Target, the SCP2 sterol-binding domain-containing protein from Sporolactobacillaceae: MLKETSESFVQVLLQKPVLQPLYKNRHFTLQLNDTKDTVWISFKDGDCSLLNERPNQIDVYISGEEEQIKALINGKERLMTLEKEGRLRVDGPGRHLLALESLFLLTKGDSRPLYDQT

Starting binder, a nanobody (VHH): EVQLLESGGGLVQPGGSLRLSCAASGRTSSFLDMAWFRQAPGKERELVSEIQPGGSTKYADSVKGRFTISRDNSKNTLYLQMNSLKPEDTAVYYCNAQSFEGSRFYDYWGQGTLVTVSS

Here is the predicted structure of the unmutated complex.
């Protein structure tokens, strides 16, 4: 479930090379937790991948109930909104959080425009 | 304040067994993931095994089938049962536990316990 949603995000992102400028110069690892499962997503050298093992270094942590994390990943709610409303807990550098917010909004696996409105 | 203390390391012959324990002290809050890492001399620290809050476990290929991770929530303790030990298992083993407290993520590490597998 969390893993499946995260895999879909990575697959969709990789199918949209126009989005690569949003992360190509960034090197960081994201940990996503719900109360039962954990996944890791690595952004490195213009690539994005779901990690099979916990990495040695993690830069961004996002934790919350399954439904809230799915709303984030599927681009239904903004990361900063979810955090401000106490629906997710977030810790990490602001630059990476802003990039993640944009990436989650723009990679929805549907016909939405590549340039999400701000 | 959470502190992790590993125990159960020592010298064992190849083929032997050890059971590592990691006790958490201080404020007891729900942990997210808990894990064992190890570091051999001159090598990078590597994940040995992890156990997620939902009970899912994962093992490094090199220990799969020989090591078993478990946790005892009533004692707030993490375990690693190590069977069929090999010289390449020689390392300092570290306990790791994660939690969110408020808006801050904490990644707790123990001081390590030495395991030496040698004839």
């Amino acid at each position: 479930m969390l893993k499946e949603t995260s895999e879909s995000f990575v697959q969709v992102l990789l199918q949209k090379p126009v989005l690569q400028p949003l992360y190509k110069n960034r090197h960081f690892t994201l940990q996503l937790n719900d109360t039962k499962d954990t996944v890791w997503i690595s952004f490195k050298d213009g690539d994005c991948s779901l990690l099979n093992e916990r990495p040695n270094q993690i830069d961004v942590y996002i934790s919350g109930e399954e439904e809230q994390i799915k709303a984030l990943i599927n681009g239904k709610e903004r990361l900063m909104t979810l955090e401000k409303e106490g629906r997710l807990r977030v810790d990490g550098p602001g630059r990476h959080l802003l990039a993640l917010e944009s990436l989650f909004l723009l990679t929805k696996g549907d016909s939405r425009p590549l340039y999400d409105q701000t | 304040e959470v502190q992790l203390l590993e125990s159960g390391g020592g010298l064992v012959q190849p083929g032997g067994s050890l059971r590592l324990s990691c006790a958490a002290s201080g404020r007891t809050s729900s942990f997210l993931d808990m894990a064992w890492f190890r570091q051999a001399p001159g090598k990078e620290r590597e994940l040995v095994s992890e156990i997620q809050p939902g009970g899912s476990t994962k093992y490094a290929d090199s220990v799969k089938g020989r090591f078993t991770i478990s946790r005892d929530n009533s004692k707030n303790t993490l375990y690693l049962q190590m069977n069929s030990l090999k010289p390449e298992d020689t390392a300092v083993y570290y306990c790791n536990a994660q939690s969110f407290e408020g808006s801050r993520f904490y990644d707790y590490w123990g001081q390590g316990t030495l395991v030496t597998v040698s004839s």

Every structure and every binding outcome described here was computed, not measured in a laboratory. Nanobody residues were numbered sequentially along the chain.

The site on the target combined strand residues (Gln31, Asn33, Thr38, Trp40, Tyr61, Ser63, Arg89, Val90, Asp91) with loop residues (Asp34 to Asp37, Asn52 to Arg54, Asn56, Ile58). In the starting model, binder CDR3 supplied Phe100, which lay against target Tyr61, Ser63, Arg89, Val90 and Asp91, and Asp107, which formed a salt bridge with target Arg54. CDR3 also placed Phe105 on target Tyr61 and Asp91, while Asn96 and Gln98 hydrogen-bonded to target Arg54 and Gln31. From CDR1, Asp33 hydrogen-bonded to target Thr38. In CDR2, Glu50 packed on target Trp40, Gln52 on target Asp37, and Lys58 hydrogen-bonded to the backbone of target Asn52. This nanobody was the working design at the outset.

### p.Pro53Val

When p.Pro53Val was introduced, the modelled complex with the target was no different in strength, and the working design was kept. Position 53 sits in CDR2, where proline made only slight contact with target Thr35. Valine did the same. Exchanging one small nonpolar side chain for another at the margin of the site probably left little to gain or lose.

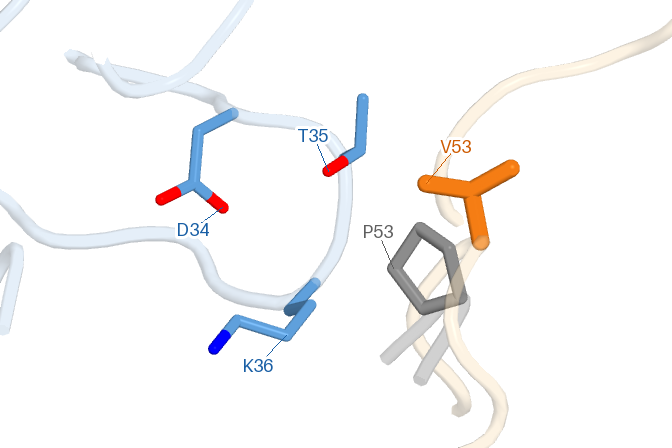
Close-up of p.Pro53Val beside target Asp34, Thr35 and Lys36, with the old side chain in gray, the new one in orange and target residues in blue. Only one of the repeated predictions is pictured each time, with dashes for its possible hydrogen bonds; only those that persist from model to model count as bonds in the text.

### p.Phe100Ile

On this prediction, p.Phe100Ile made binding much weaker, and the mutation was dropped. Phe100, in CDR3, had packed on five target residues, from Tyr61 to Asp91, and its backbone had hydrogen-bonded to target Arg89. With isoleucine, the model no longer settled on a reliable arrangement. Isoleucine is nonpolar too, but smaller and not aromatic, so it probably filled this broad patch less well.

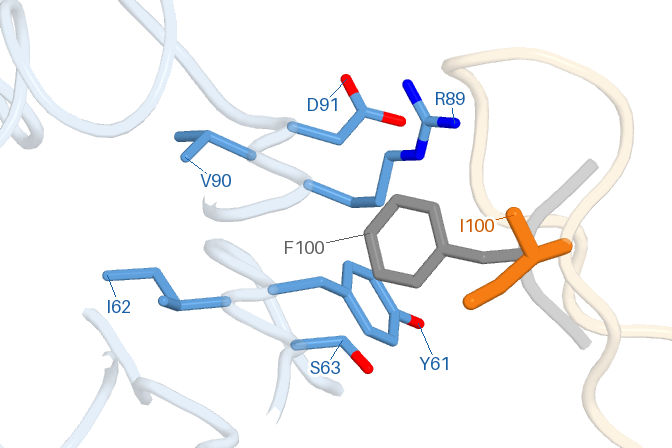
Close-up of p.Phe100Ile near target Tyr61, Ile62, Ser63, Arg89, Val90 and Asp91.

### p.Glu50Arg + p.Gly54Leu

Variant p.Glu50Arg + p.Gly54Leu had a much lower predicted affinity than the working design, which stayed in place. Both mutations fell in CDR2. Glu50 had packed on target Trp40, and Gly54 had lightly touched target Thr35 and Lys36. No dependable placement emerged for either replacement. One mutation reversed a charge and the other added a bulky side chain where there had been none; either could have been costly, and this variant cannot separate them.

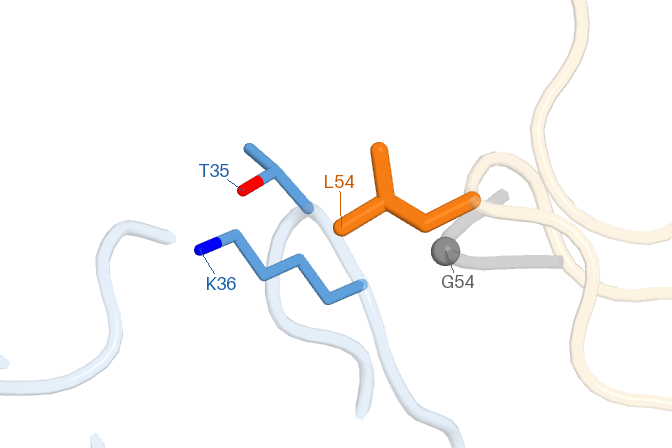
Close-up of p.Gly54Leu, laid onto the earlier design's pose, near target Thr35 and Lys36.

### p.Gly102Asp

In simulations of the complex, the p.Gly102Asp variant was predicted to bind less favorably than the working design, which was retained. Gly102, in CDR3, had only grazed target Arg89. An aspartate might have been expected to suit that positive charge, yet the model gave no trustworthy pose. The likelier cost was the loss of glycine's small size and flexibility.

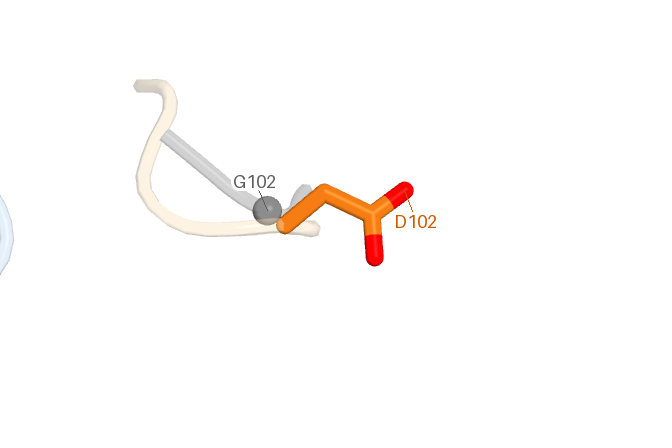
Close-up of p.Gly102Asp, laid onto the earlier design's pose, with no target residue close enough to be drawn.

### p.Phe100Met

When p.Phe100Met was introduced, the predicted complex was much weaker, so Phe100 remained. The phenylalanine's contacts with target Tyr61, Ser63, Arg89, Val90 and Asp91 could not be confidently replaced. Methionine is long and nonpolar but lacks an aromatic ring. Together with the isoleucine result, this suggested that greasiness alone was not enough at position 100.

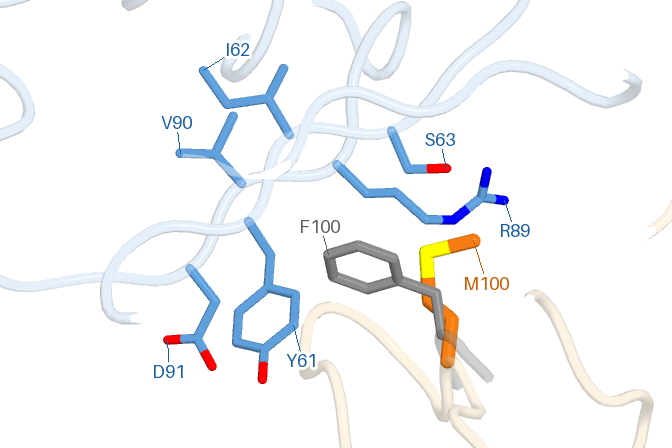
Close-up of p.Phe100Met near target Tyr61, Ile62, Ser63, Arg89, Val90 and Asp91.

### p.Gln52Thr + p.Asp107Ser

On this prediction, p.Gln52Thr + p.Asp107Ser made binding much weaker, and neither mutation was carried forward. Gln52, in CDR2, had packed on target Asp37; Asp107, in CDR3, had formed the salt bridge with target Arg54. The modelled interface became uncertain. Serine is neutral and cannot form that salt bridge, which offers a plausible reason, but the shorter side chain at position 52 may have contributed.

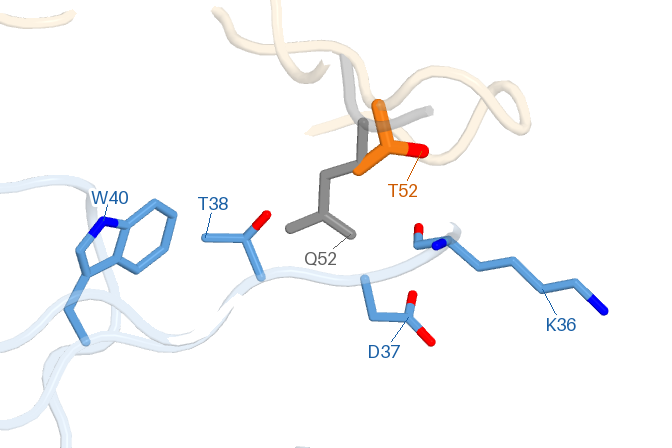
Close-up of p.Gln52Thr, laid onto the earlier design's pose, near target Lys36, Asp37, Thr38 and Trp40.

### p.Asp107Tyr

Variant p.Asp107Tyr had a much lower predicted affinity than the working design, so Asp107 was kept. Here position 107 changed alone. Tyrosine offers an aromatic ring and a hydroxyl group but no negative charge to pair with target Arg54, and the model found no convincing arrangement for it. Losing the charge pair was the simplest explanation, though tyrosine's greater bulk may also have mattered.

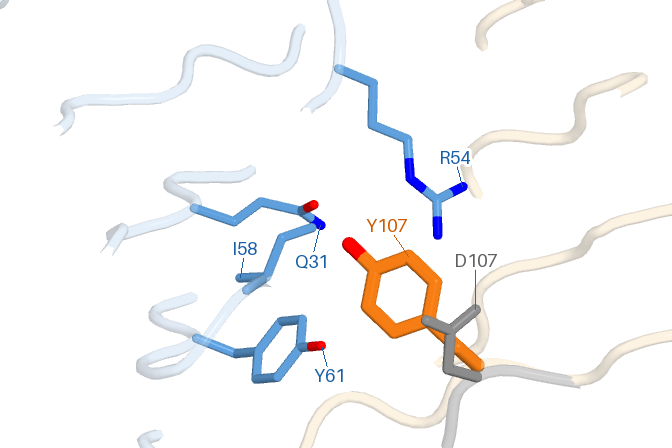
Close-up of p.Asp107Tyr, laid onto the earlier design's pose, near target Gln31, Arg54, Ile58 and Tyr61.

### p.Gly54Asp + p.Arg104Leu

In simulations of the complex, the p.Gly54Asp + p.Arg104Leu variant was predicted to bind far less favorably than the working design, which was unchanged. Gly54, in CDR2, had lain lightly against target Thr35 and Lys36, and Arg104, in CDR3, had brushed target Asp91. Confidence in the modelled complex was lost. Since both original contacts were slight, they do not explain so large a drop, and the two mutations cannot be judged separately.

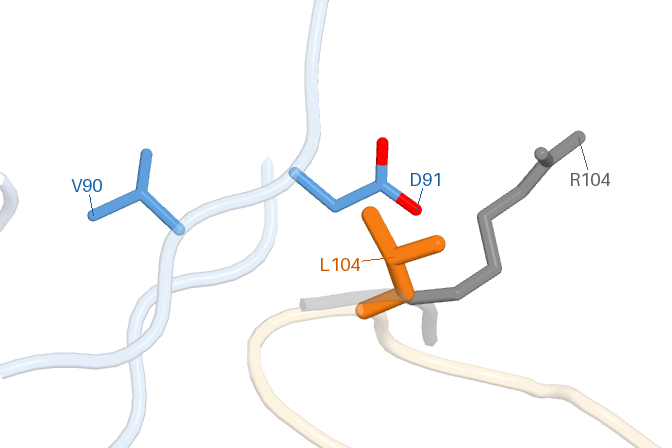
Close-up of p.Arg104Leu, laid onto the earlier design's pose, near target Val90 and Asp91.

### p.Pro53Val + p.Phe105Leu

When p.Pro53Val + p.Phe105Leu was introduced, the predicted complex was much weaker, and both mutations were set aside. Phe105, in CDR3, had packed on target Tyr61 and Asp91, with its backbone hydrogen-bonded to Asp91. No secure pose was recovered, so the contacts do not show what went wrong. Because p.Pro53Val alone had made no difference, suspicion fell on position 105, although an effect of the combination remained possible.

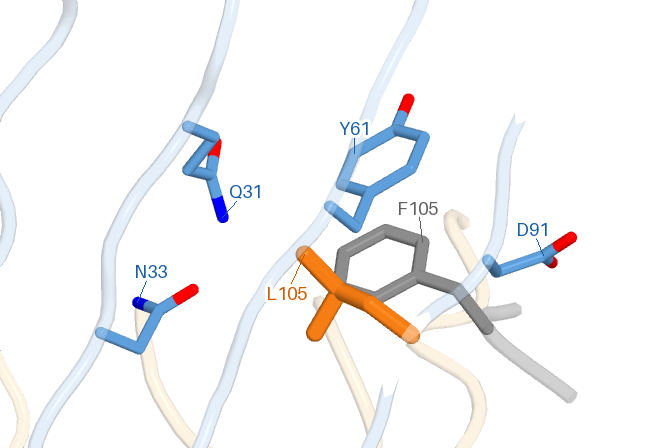
Close-up of p.Phe105Leu, laid onto the earlier design's pose, near target Gln31, Asn33, Tyr61 and Asp91.

### p.Ser103Val

On this prediction, p.Ser103Val made binding weaker, and serine was retained. Ser103, in CDR3, had made only slight contact with target Val90 and Asp91. The valine variant gave no well-defined interface. Valine is bulkier and cannot hydrogen-bond through its side chain, which may have made it a poorer neighbor for charged Asp91.

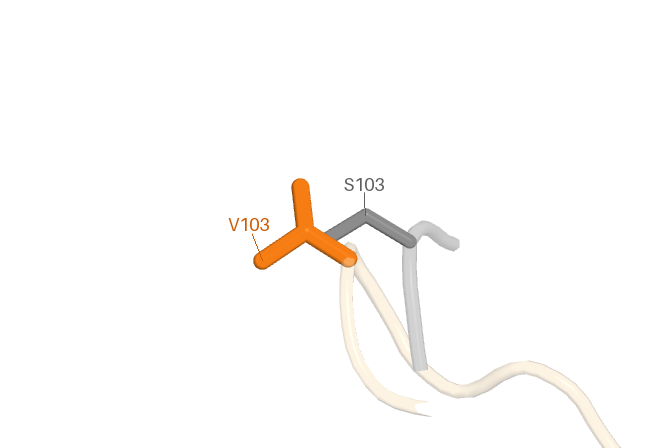
Close-up of p.Ser103Val, with no target residue close enough to be drawn.

### p.Gln52Pro

Variant p.Gln52Pro had a lower predicted affinity than the working design, so the mutation was not kept. Gln52 had packed on target Asp37 from CDR2, and the proline variant yielded no firm pose to compare. Proline's rigid ring restricts the backbone, so it may have disturbed the loop as well as removing the glutamine side chain.

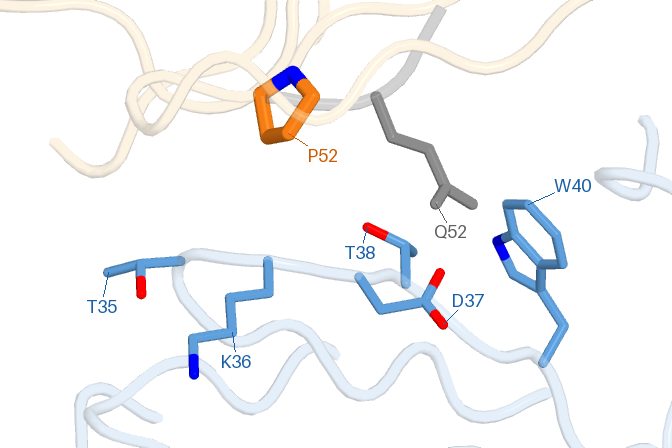
Close-up of p.Gln52Pro near target Thr35, Lys36, Asp37, Thr38 and Trp40.

### p.Phe100Trp + p.Arg104Thr

In simulations of the complex, the p.Phe100Trp + p.Arg104Thr variant was predicted to bind more favorably than the working design and replaced it. Trp100 kept all five packing contacts of Phe100 and added a hydrogen bond to target Ser63. The backbone hydrogen bond to target Arg89 passed from residue 100 to Gly102. Thr104 touched target Asp91 as lightly as arginine had. Tryptophan's larger aromatic surface probably suited this patch, but the gain belongs to the pair, since neither mutation was tested alone.

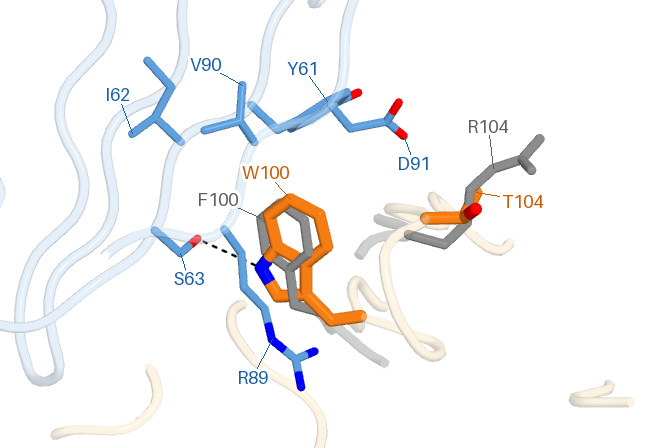
Close-up of p.Phe100Trp + p.Arg104Thr near target Tyr61, Ile62, Ser63, Arg89, Val90 and Asp91.

### p.Phe105Ile

When p.Phe105Ile was introduced into the new working design, the predicted complex was no different in strength, and Phe105 stayed. Ile105 still packed on target Tyr61 and Asp91, and its backbone kept the hydrogen bond to Asp91. Elsewhere, Gly102 lost its hydrogen bond to target Arg89, while Gly54 gained a backbone-to-backbone one with target Lys36 and binder Asp33 packed on target Thr38. These shifts may have offset one another.

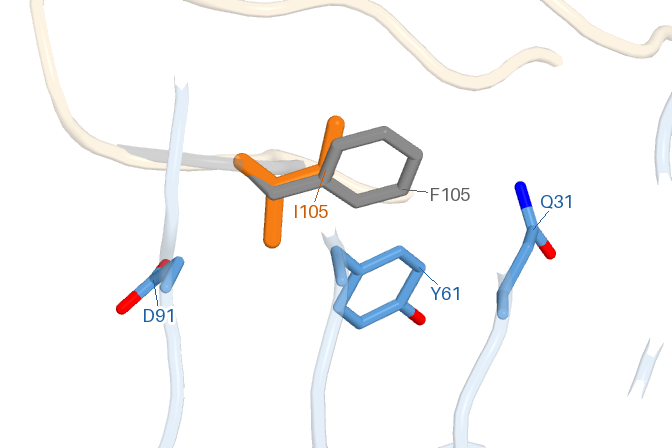
Close-up of p.Phe105Ile near target Gln31, Tyr61 and Asp91.

### p.Phe105Ala

On this prediction, p.Phe105Ala made no difference to binding, and the working design again stood. The small alanine still packed on target Tyr61 but no longer on Asp91; its backbone hydrogen bond to Asp91 survived. Binder Asp33 gained a hydrogen bond to target Asn33 and packing on target Thr38. The preserved backbone contact probably helped position 105 tolerate the smaller side chain in this background.

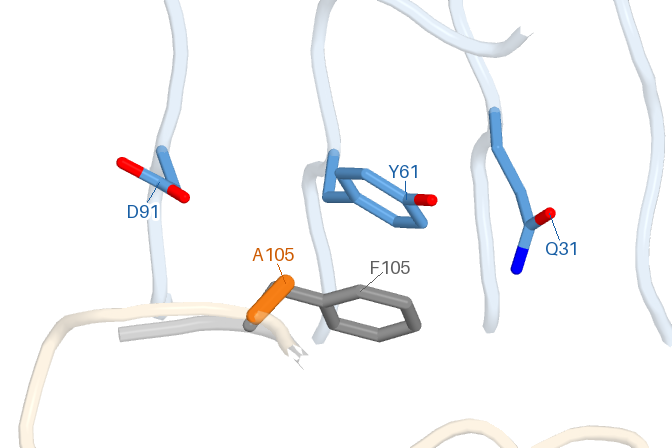
Close-up of p.Phe105Ala near target Gln31, Tyr61 and Asp91.

### p.Asp33Asn

Variant p.Asp33Asn had a higher predicted affinity than the working design and took its place. In CDR1, Asp33 had hydrogen-bonded to target Thr38; binder Asn33 kept that bond and added one to target Asn33. Gly54 also gained a backbone-to-backbone hydrogen bond with target Lys36. Both target partners at position 33 are polar but uncharged, so a neutral amide probably suited them better than a carboxylate.

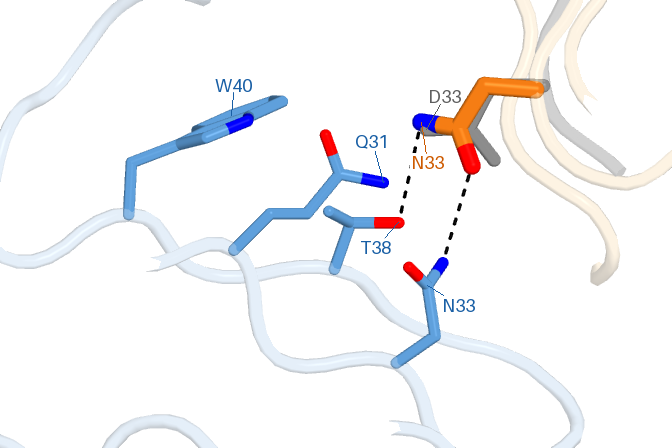
Close-up of p.Asp33Asn near target Gln31, Asn33, Thr38 and Trp40.

### p.Gln52Leu

In simulations of the complex, the p.Gln52Leu variant was predicted to bind more favorably than the working design and became the new one. By this stage Gln52 was hydrogen-bonding to the backbone of target Thr38. Leucine gave up that bond and only skimmed target Lys36, Thr38 and Trp40, while binder Lys58 gained packing on Trp40. The contacts explain the gain only in part; a nonpolar side chain beside Trp40 may have been easier to bury than a polar one.

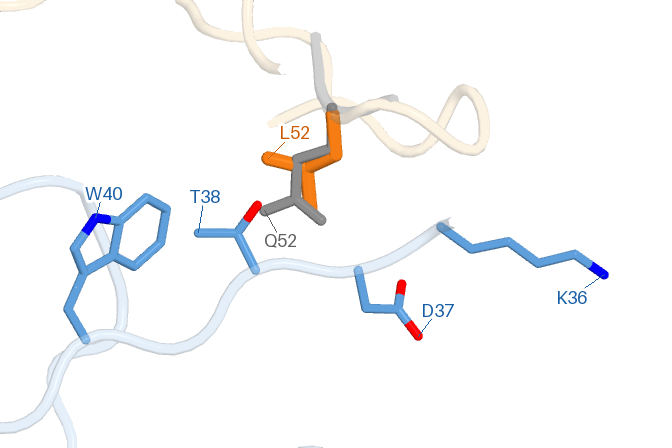
Close-up of p.Gln52Leu near target Lys36, Asp37, Thr38 and Trp40.

### p.Gly54Tyr

When p.Gly54Tyr was introduced, the predicted complex was much weaker, and glycine was kept. Tyr54 packed on target Thr35, and Leu52 packed on target Asp37. Against that, the backbone hydrogen bond between position 54 and target Lys36 disappeared, as did the packing of Pro53 on Lys36 and of Lys58 on Trp40. The large side chain probably displaced the loop from its closer fit.

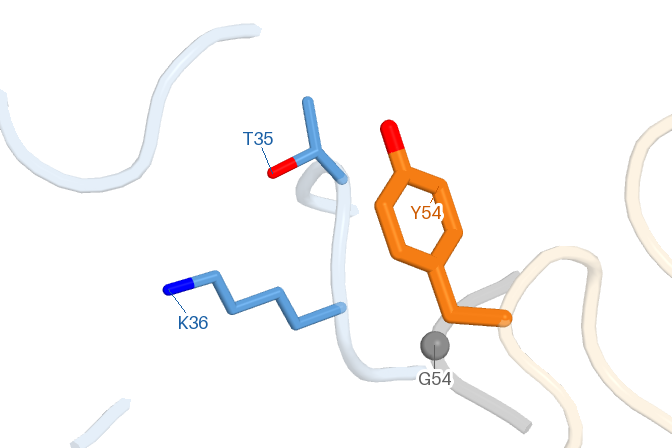
Close-up of p.Gly54Tyr near target Thr35 and Lys36.

### p.Asn33Asp

On this prediction, p.Asn33Asp made binding much weaker, so asparagine remained. This mutation restored the original residue within the current working design. Asp33 kept its hydrogen bond to target Thr38 but lost the one to target Asn33. Leu32 no longer packed on target Asn33, and Glu50 lost both its packing and its salt bridge with target Arg54. Leu52 gained packing on target Lys36 and Asp37, which evidently did not compensate. Again, a neutral amide appeared to suit this spot better than a negative charge.

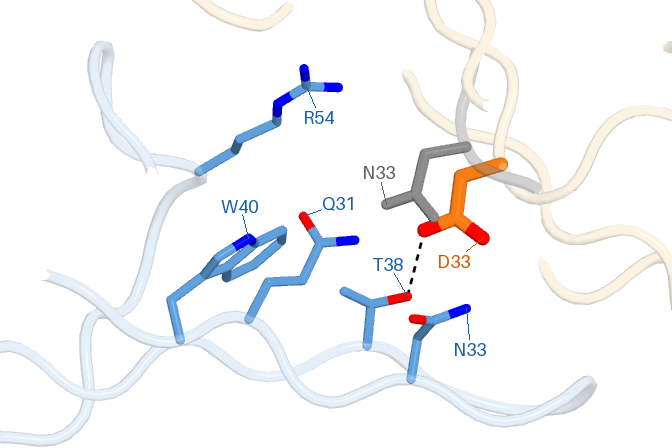
Close-up of p.Asn33Asp near target Gln31, Asn33, Thr38, Trp40 and Arg54.

### The final design

The best design overall was the one reached with p.Gln52Leu. It carried p.Asp33Asn, p.Gln52Leu, p.Phe100Trp and p.Arg104Thr, and its predicted binding was far stronger than that of the starting nanobody.

Final binder: EVQLLESGGGLVQPGGSLRLSCAASGRTSSFLNMAWFRQAPGKERELVSEILPGGSTKYADSVKGRFTISRDNSKNTLYLQMNSLKPEDTAVYYCNAQSWEGSTFYDYWGQGTLVTVSS

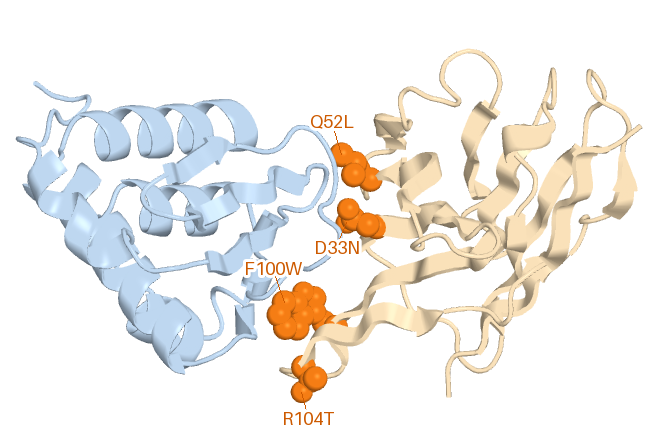
The whole final complex, with the target in pale blue, the binder in pale orange and the side chains that differ from the start as orange spheres.

### What this target wants from a binder

The predictions favor a broad aromatic side chain at position 100, set against target Tyr61, Ser63, Arg89, Val90 and Asp91. Isoleucine and methionine were much worse there; tryptophan was part of an improvement shared with p.Arg104Thr. They also favor a negative charge at 107 to pair with target Arg54, since tyrosine alone was much worse and serine failed in a pair.

At position 33, a neutral amide facing target Asn33 and Thr38 was favored over a carboxylate, in both directions of the exchange. At 52, leucine was favored over glutamine late in the series, whereas proline was worse than glutamine in the starting design; threonine was tested only in a pair. Glycine is best kept at 54, where tyrosine was much worse and leucine and aspartate appeared only in failed pairs. Glycine at 102 and serine at 103 also deserve caution, as the one substitution tried at each was worse.

Position 105 was more forgiving once Trp100 and Thr104 were present: isoleucine and alanine matched phenylalanine there, though leucine failed earlier alongside p.Pro53Val. That valine, tested alone, changed nothing. Glu50 is worth keeping for its modelled salt bridge with target Arg54, although its only substitution came in a pair. Asn96, Gln98 and Lys58 supplied further hydrogen bonds but were never varied, so their importance remains open.